The binder covers a mixed surface on Si:dkey-9i23.4, a protein from Cypriniformes: a helix bearing aromatic and charged side chains, the neighbouring strands, and the loops around them. It is a 63-residue minibinder built from two helices. The structures and outcomes that follow are all computed, and no affinity has been measured.

Target sequence: MWKAGSIGVLLVLLFGSGNFFKMERGFHAGGVNATEKCSMPKACDVPGFSDWFRVGQRCVKYFSSRLNFTEAEFSCRTKAPRAHLVSVHNSQDNSNLLCIVKKFNPKSLRIWLGAYELFQSGEFFWLDGSFWNFNQWVPGEPNHMYTYTEECVEMNWREIGKWNDATCSVKKSFICAFKRKEFMEIRSE

Starting binder: MAKISEDEREELESRIRRFQRLRSKYEKELKEAKGNSEEAKLLEKKIKSIDRLIQMYRAQLNQ

This is the structural model for those sequences.
Amino acid sequence: MWKAGSIGVLLVLLFGSGNFFKMERGFHAGGVNATEKCSMPKACDVPGFSDWFRVGQRCVKYFSSRLNFTEAEFSCRTKAPRAHLVSVHNSQDNSNLLCIVKKFNPKSLRIWLGAYELFQSGEFFWLDGSFWNFNQWVPGEPNHMYTYTEECVEMNWREIGKWNDATCSVKKSFICAFKRKEFMEIRSE
Amino acid sequence: MAKISEDEREELESRIRRFQRLRSKYEKELKEAKGNSEEAKLLEKKIKSIDRLIQMYRAQLNQ
């Protein structure tokens, strides 16, 4: 009879089926899959906005000013016509935004996204009016743990590239976005 | 002074009307929730959230 299984059983008990999964995931999750490496998106092709980046159907730009959610949204309107806090519609766009934040402020990654939740309802809206068709929540979020009005959404709390509900009055850096098509219509006038 | 287009104005006003309708739905539910204070408190907070969102859209109309 294998009594190396006594040591193996002890290891299994210390790492039990649940704990063992966590330790194995810890080994894999703690490894080399950090978002160290990413391809920057191409520059925006709208005249006058070459310092913005093309992400999906939008041009976007990171701003390091730390503003609350409402101030950040209003600030976006001063940066470009029809600009809003950024919306995100697929995993590629999410990765492109993370790349931008890492390039311009690698030491302070938390940013506002242009999302708003009706108090603890699970009903989310993009401020730019686009469909709510994608999310990248930290596992277990939104959890509505407290008590404060956490109606706003940030990226890069706890897990890089992932989203969390947050108190809207907190000051954070942010990304502004405008649709290329809608901006071009304004400029033609 | 940048002006919003007629189409953009109509789009923003349509968003406000949609949220005003949602607000009205919650107000009706709030009236029917009397006697259930936890449900009523949740509905009141949802209404406040909608009001903040409507205010934000109205500010866009005025820019």

At the outset, the binder's first helix runs past the target's Arg82 and Phe125, while its second stretches from the target's Phe119 loop, over Tyr116, to Phe74 and Arg77. Each step makes its swaps in the parent, the best design so far, and is judged against it.

## Step 1: Gln60→Leu and Gln63→Met

With the binder bound to the target, Gln60→Leu plus Gln63→Met is predicted to enhance affinity by a large margin. Both positions lie at the binder's C-terminal end, where Gln60 hydrogen-bonds to the target's Glu73 and Gln63 to its Arg77. Those bonds go. Leu60 instead lies against the target's Glu73, Phe74 and Arg77, and Met63 against Phe74 and Arg77.

Exposed hydrogen bonds compete with water, so covering an aromatic ring and the aliphatic stems of charged residues is plausibly the better bargain. The credit belongs to the pair, and both swaps enter the parent.

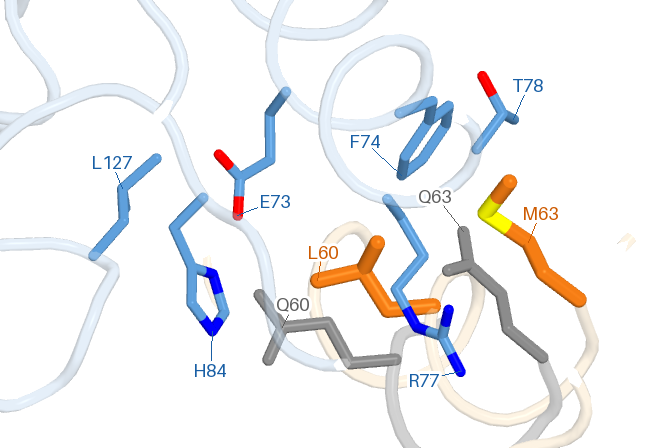
Gln60→Leu and Gln63→Met near the target's Glu73, Phe74 and Arg77, with old side chains in gray, new ones in orange and target residues in blue. The close-ups each come from a single predicted structure, whose polar contacts are dashed; the discussion ignores those that don't recur across predictions.

## Step 2: Arg18→Gln and Lys46→Tyr

The binder is modified through Arg18→Gln and Lys46→Tyr, and its predicted affinity holds steady. On the first helix, Gln18 only grazes the target's Phe125, which Arg18 leans on. On the second, Tyr46 keeps the lysine's contact with the target's Ser121 and adds Phe119. A loss and a gain may cancel, or neither may matter much. The parent stays.

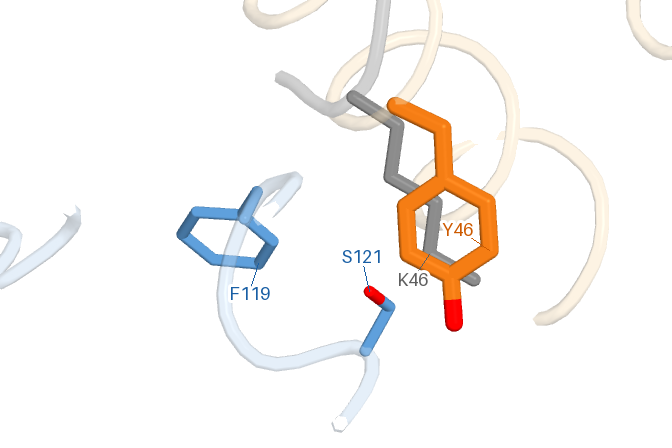
Lys46→Tyr beside the target's Phe119 and Ser121.

## Step 3: Glu11→Gln and Leu60→Met

Glu11→Gln with Leu60→Met, compared with the parent, is predicted to reduce affinity. The binder's Glu11, on the first helix, forms a salt bridge with the target's Arg82, though it also sits near the like-charged Glu182. Neutral Gln11 makes no lasting contact. Met60 touches the same target residues as the leucine. The lost bridge is the visible change, but the more flexible methionine could also carry a cost. Neither swap is kept.

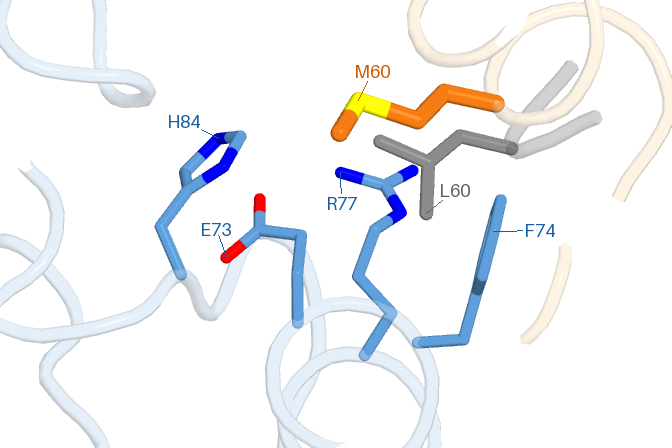
Leu60→Met among the target's Glu73, Phe74 and Arg77.

## Step 4: Lys46→Arg and Met56→Leu

The variant carrying Lys46→Arg and Met56→Leu probably binds more strongly, according to the prediction. Where Lys46 simply rests on the target's Ser121, Arg46 also lies along Phe119 and hydrogen-bonds to the backbone of Phe119 and Gln120. A guanidinium group suits such a loop, offering both a flat face and donors for carbonyl oxygens.

Further along the second helix, Leu56 retains the target's Glu73, Phe74 and Leu127 but gives up the methionine's reach to Phe69 and Thr70. Leucine has less flexibility to lose on binding, which may compensate. Both swaps are carried forward.

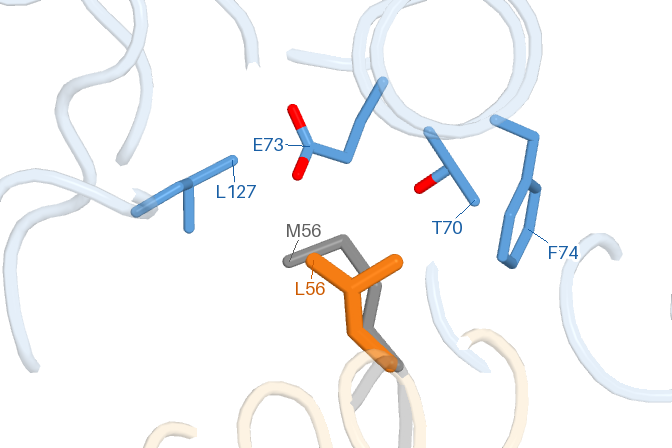
Met56→Leu near the target's Thr70, Glu73, Phe74 and Leu127, with the old binder laid onto the new pose.

## Step 5: Leu56→Trp and Asn62→Met

Following Leu56→Trp and Asn62→Met, computed affinity decreases relative to the parent. Trp56 reaches the target's Phe69, Thr70 and Tyr116, hydrogen-bonds to Thr70 and keeps Leu127. However, it leaves Glu73 and Phe74, and the binder's Leu60 also loses Glu73. Position 62 has no stable hold on the target either way, so the likelier explanation is that the bulky indole disturbs the fit along the target's helix. The parent is unchanged.

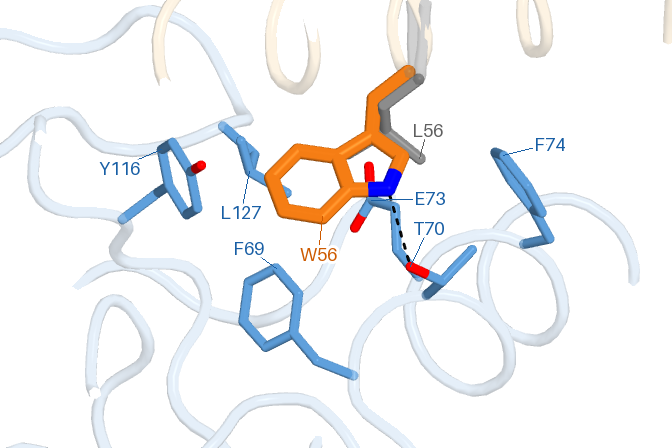
Leu56→Trp amid the target's Phe69, Thr70, Glu73, Phe74, Tyr116 and Leu127.

## Step 6: Ile4→Leu and Arg52→Gln

Given Ile4→Leu and Arg52→Gln, the binder is expected to bind as before. Leu4, in the N-terminal loop, settles against the target's Arg77, which the isoleucine only brushes. On the second helix, Gln52 preserves the arginine's hydrogen bond to the target's Tyr116 but loses its salt bridge with Glu151. That bridge appears dispensable, unless Leu4 makes up for it. Neither swap is adopted.

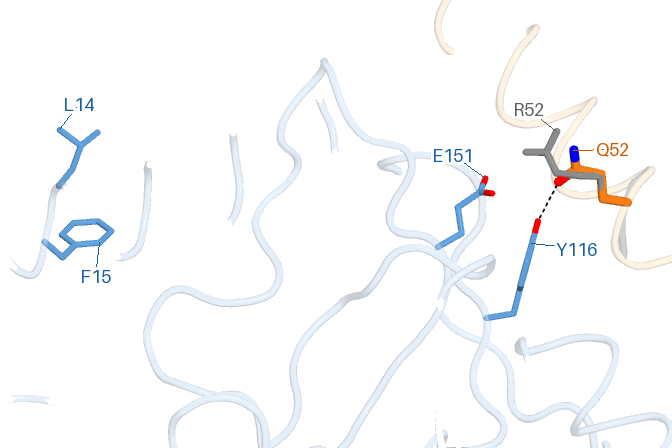
Arg52→Gln beside the target's Tyr116 and Glu151.

## Step 7: Lys45→Asp and Ala59→Val

In the modelled complex, Lys45→Asp plus Ala59→Val is an affinity-neutral change. Both sit on the second helix. Asp45 touches the target's Phe119 as the lysine does, despite the reversed charge, and Val59 meets the target's Phe74 as the alanine does. Charge at 45 and a little extra bulk at 59 seem to matter little, and the parent stands.

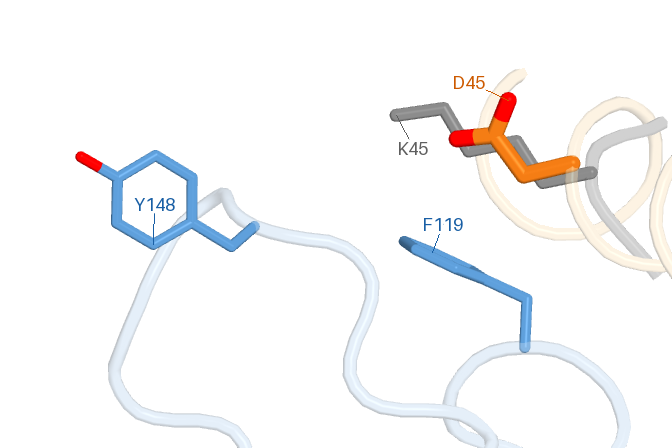
Lys45→Asp near the target's Phe119 and Tyr148.

## Step 8: Glu10→Gly and Leu60→Phe

When the binder takes Glu10→Gly and Leu60→Phe, its predicted affinity falls. Position 10 makes no persistent target contact before or after, and Phe60 meets the target's Glu73, Phe74 and Arg77 just as leucine does. The contacts at these positions do not explain the drop. Glycine may destabilize the first helix, or the rigid ring may fit less comfortably. Both swaps are dropped.

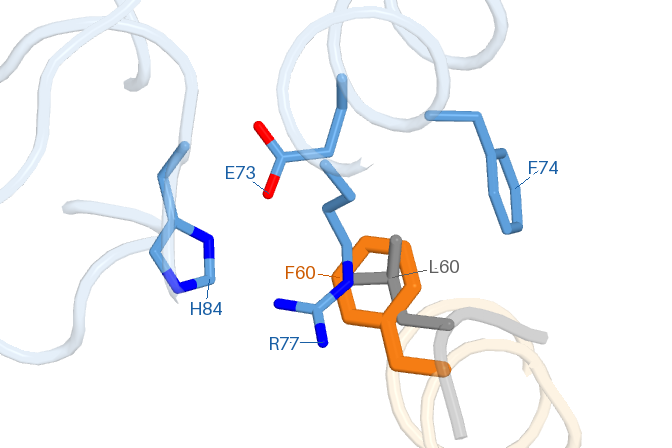
Leu60→Phe against the target's Glu73, Phe74 and Arg77.

## Step 9: Lys45→Arg and Arg46→Lys

Lys45→Arg with Arg46→Lys is predicted to weaken binding compared with the parent. Arg45 keeps the contact with the target's Phe119. Lys46, though, falls back to touching only Ser121, losing Phe119 and the hydrogen bonds to the loop's backbone. Net charge is unchanged, so the result suggests that side-chain geometry at 46 matters more than positive charge, consistent with step 4. The parent keeps Lys45 and Arg46.

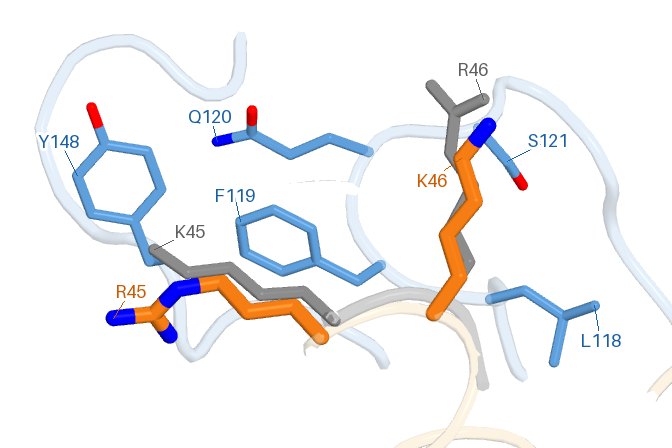
Arg46→Lys and Lys45→Arg along the target's Leu118, Phe119, Gln120 and Ser121.

## Step 10: Asp7→Glu and Arg52→Phe

The Asp7→Glu, Arg52→Phe variant is expected to bind more strongly. Asp7, early in the first helix, hardly reaches the target's Arg82, whereas the longer Glu7 contacts its Ile186. Phe52 trades the arginine's bonds to the target's Tyr116 and Glu151 for packing against Phe69 and Tyr116. The binder's Ser49 also loses its backbone hydrogen bond to Tyr116.

Step 6 suggested that the salt bridge could be spared, and a ring nestled against aromatic neighbours plausibly makes better use of the position. Glu7 may contribute too, and both swaps join the parent.

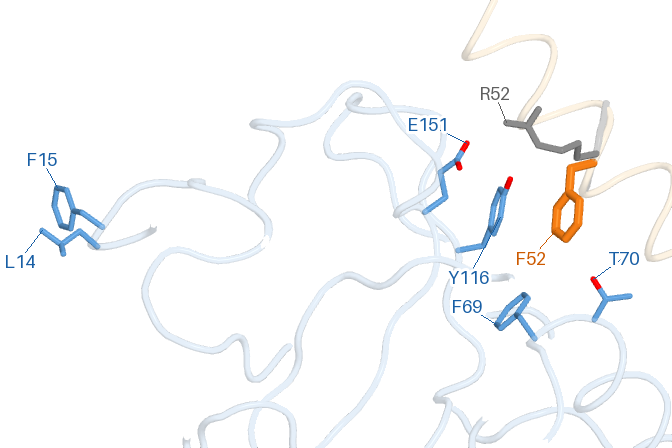
Arg52→Phe near the target's Phe69, Tyr116 and Glu151.

## Step 11: Glu11→Asp and Leu42→Ile

With the parent as reference, modelled affinity after Glu11→Asp and Leu42→Ile decreases. The shorter Asp11 loses the salt bridge to the target's Arg82, and the binder's Arg15 loses its hydrogen bond to the target's His84. On the second helix, β-branched Ile42 only skims the target's Phe119, which leucine lies against, and the binder's Tyr26 slips off the target's Leu118. Either region could account for the loss, and the parent is retained.

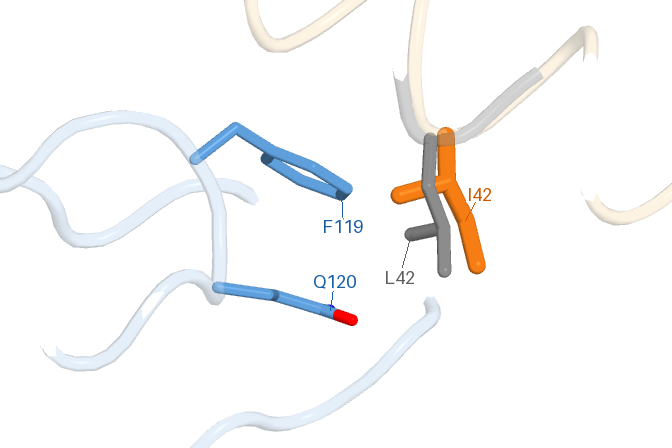
Leu42→Ile beside the target's Phe119 and Gln120.

## Step 12: Ala2→Ile and Glu11→Asp

Carrying Ala2→Ile and Glu11→Asp, the binder is predicted to bind as readily as before. Ile2, in the N-terminal loop, keeps the backbone hydrogen bond to the target's Arg77 and adds contact with Ala80 and Pro81. Asp11 again gives up the target's Arg82. Either the new packing offsets this, or the bridge is worth little and Ile42 was the larger problem in step 11. The parent stays.

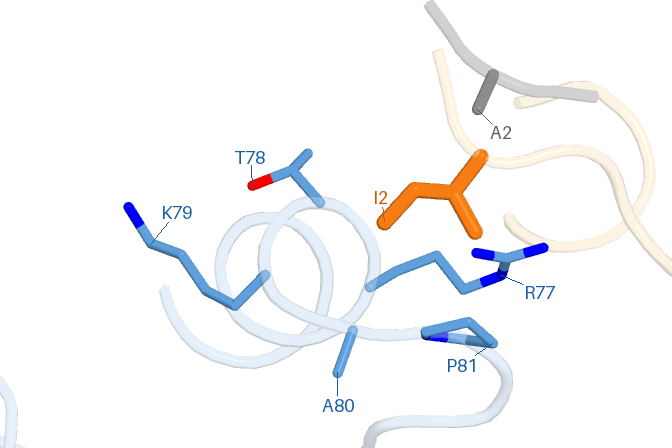
Ala2→Ile near the target's Arg77, Ala80 and Pro81.

## Step 13: Ala2→Ile and Ser49→Gly

For the bound complex, Ala2→Ile plus Ser49→Gly is computed to be affinity-neutral. Ile2 again reaches the target's Ala80 and Pro81. Ser49, midway along the second helix, sits against the target's Tyr116 and Leu118 and hydrogen-bonds to Glu151 and the Phe119 backbone; glycine surrenders nearly all of this. Meanwhile the binder's Leu22 gains the target's Phe125, and Arg46 gains Leu118, which may compensate. Neither swap is kept.

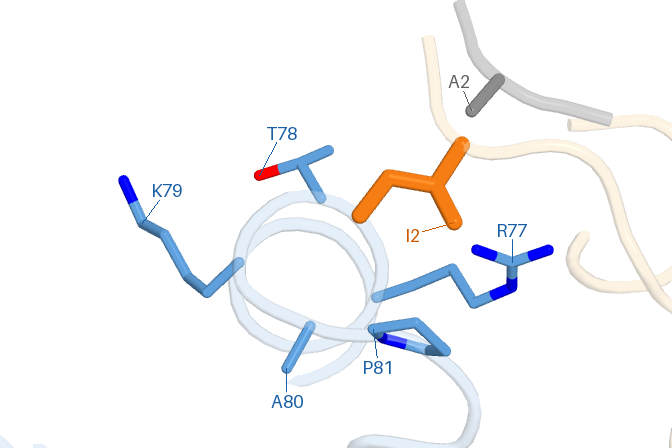
Ala2→Ile alongside the target's Arg77 to Pro81 stretch.

## Step 14: Tyr26→Ser and Leu42→Tyr

The binder is altered by Tyr26→Ser and Leu42→Tyr, and its expected affinity holds level. Ser26, on the first helix, loses the tyrosine's contact with the target's Leu118 and its hydrogen bond to Glu123. Tyr42 still meets the target's Phe119. The binder's Arg46 leaves Phe119 and the loop backbone to form a salt bridge with Glu123, so its original bonds appear replaceable when it finds another partner. The parent is unchanged.

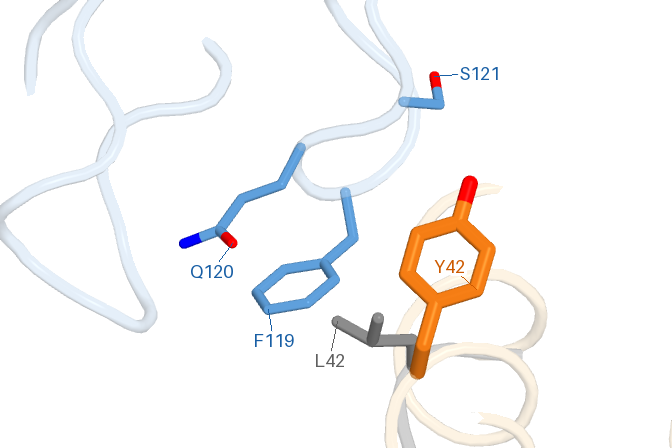
Leu42→Tyr near the target's Phe119, Gln120 and Ser121.

## Step 15: Leu42→Met and Arg46→Gln

Leu42→Met with Arg46→Gln is predicted to preserve the parent's affinity. Met42 maintains contact with the target's Phe119. Gln46 loses the bond to the target's Gln120, but still touches Phe119 and Ser121 and hydrogen-bonds to the Phe119 backbone. Unlike lysine in step 9, it keeps most of the arginine's grip, suggesting that charge is optional here. Neither swap is taken up.

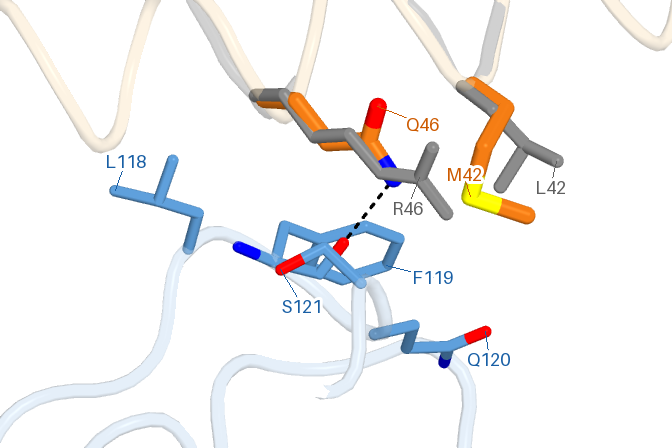
Arg46→Gln and Leu42→Met along the target's Leu118 to Ser121 loop.

## Step 16: Leu22→Ile and Ser49→Gly

In the prediction, the variant with Leu22→Ile and Ser49→Gly probably binds as strongly as the parent. Ile22, on the first helix, makes firmer contact with the target's Phe125 than the leucine does. Gly49 again loses the serine's hydrogen bonds, while the binder's Arg46 picks up the target's Leu118. With a different companion swap giving the same outcome as step 13, Ser49 looks less important than its contacts imply. The parent stands.

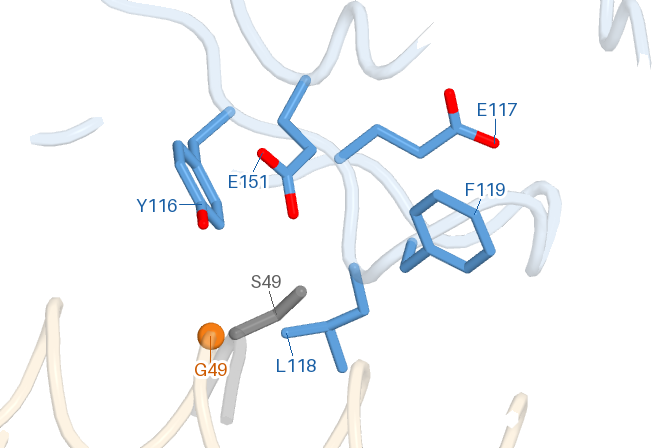
Ser49→Gly near the target's Tyr116, Leu118, Phe119 and Glu151.

## What the target wants

The best design is the one from step 10, carrying Asp7→Glu, Lys46→Arg, Arg52→Phe, Met56→Leu, Gln60→Leu and Gln63→Met. It is predicted to bind far better than the starting binder, and its interface is modelled with confidence.

Final binder: MAKISEEEREELESRIRRFQRLRSKYEKELKEAKGNSEEAKLLEKRIKSIDFLIQLYRALLNM

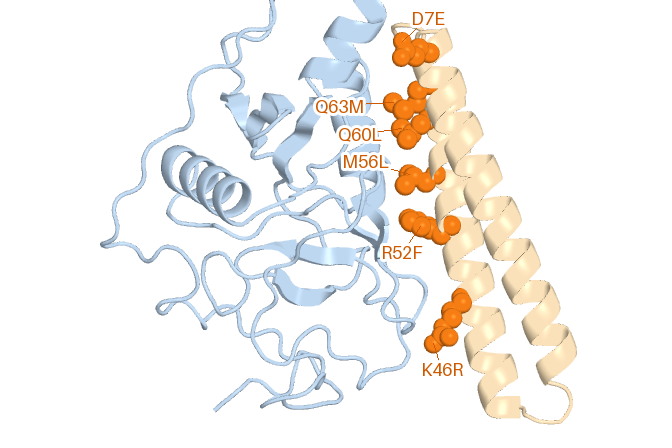
The whole final complex, with the target in pale blue, the binder in pale orange and side chains that differ from the start as orange spheres.

The predictions favor a hydrophobic stripe along the binder's second helix: an aromatic ring at 52 against the target's Phe69 and Tyr116, and medium-sized aliphatic residues at 56, 60 and 63 around its Phe74. At the other end, they favor a residue at 46 that can hydrogen-bond to the target's Phe119 loop, as arginine and glutamine do, with leucine, methionine or tyrosine acceptable at 42. On the first helix, glutamate at 7 reaches the target's Ile186, and glutamate at 11 is the cautious choice opposite Arg82. Binder positions 2, 45, 49 and 59 appear to allow some latitude.

The predictions argue against tryptophan at 56, lysine at 46, isoleucine at 42, glutamine at 11, glycine at 10, and methionine or phenylalanine at 60, although each was judged alongside another swap. Overall, they favor well-fitted packing on the target's aromatic residues over extra bulk or exposed polar bonds.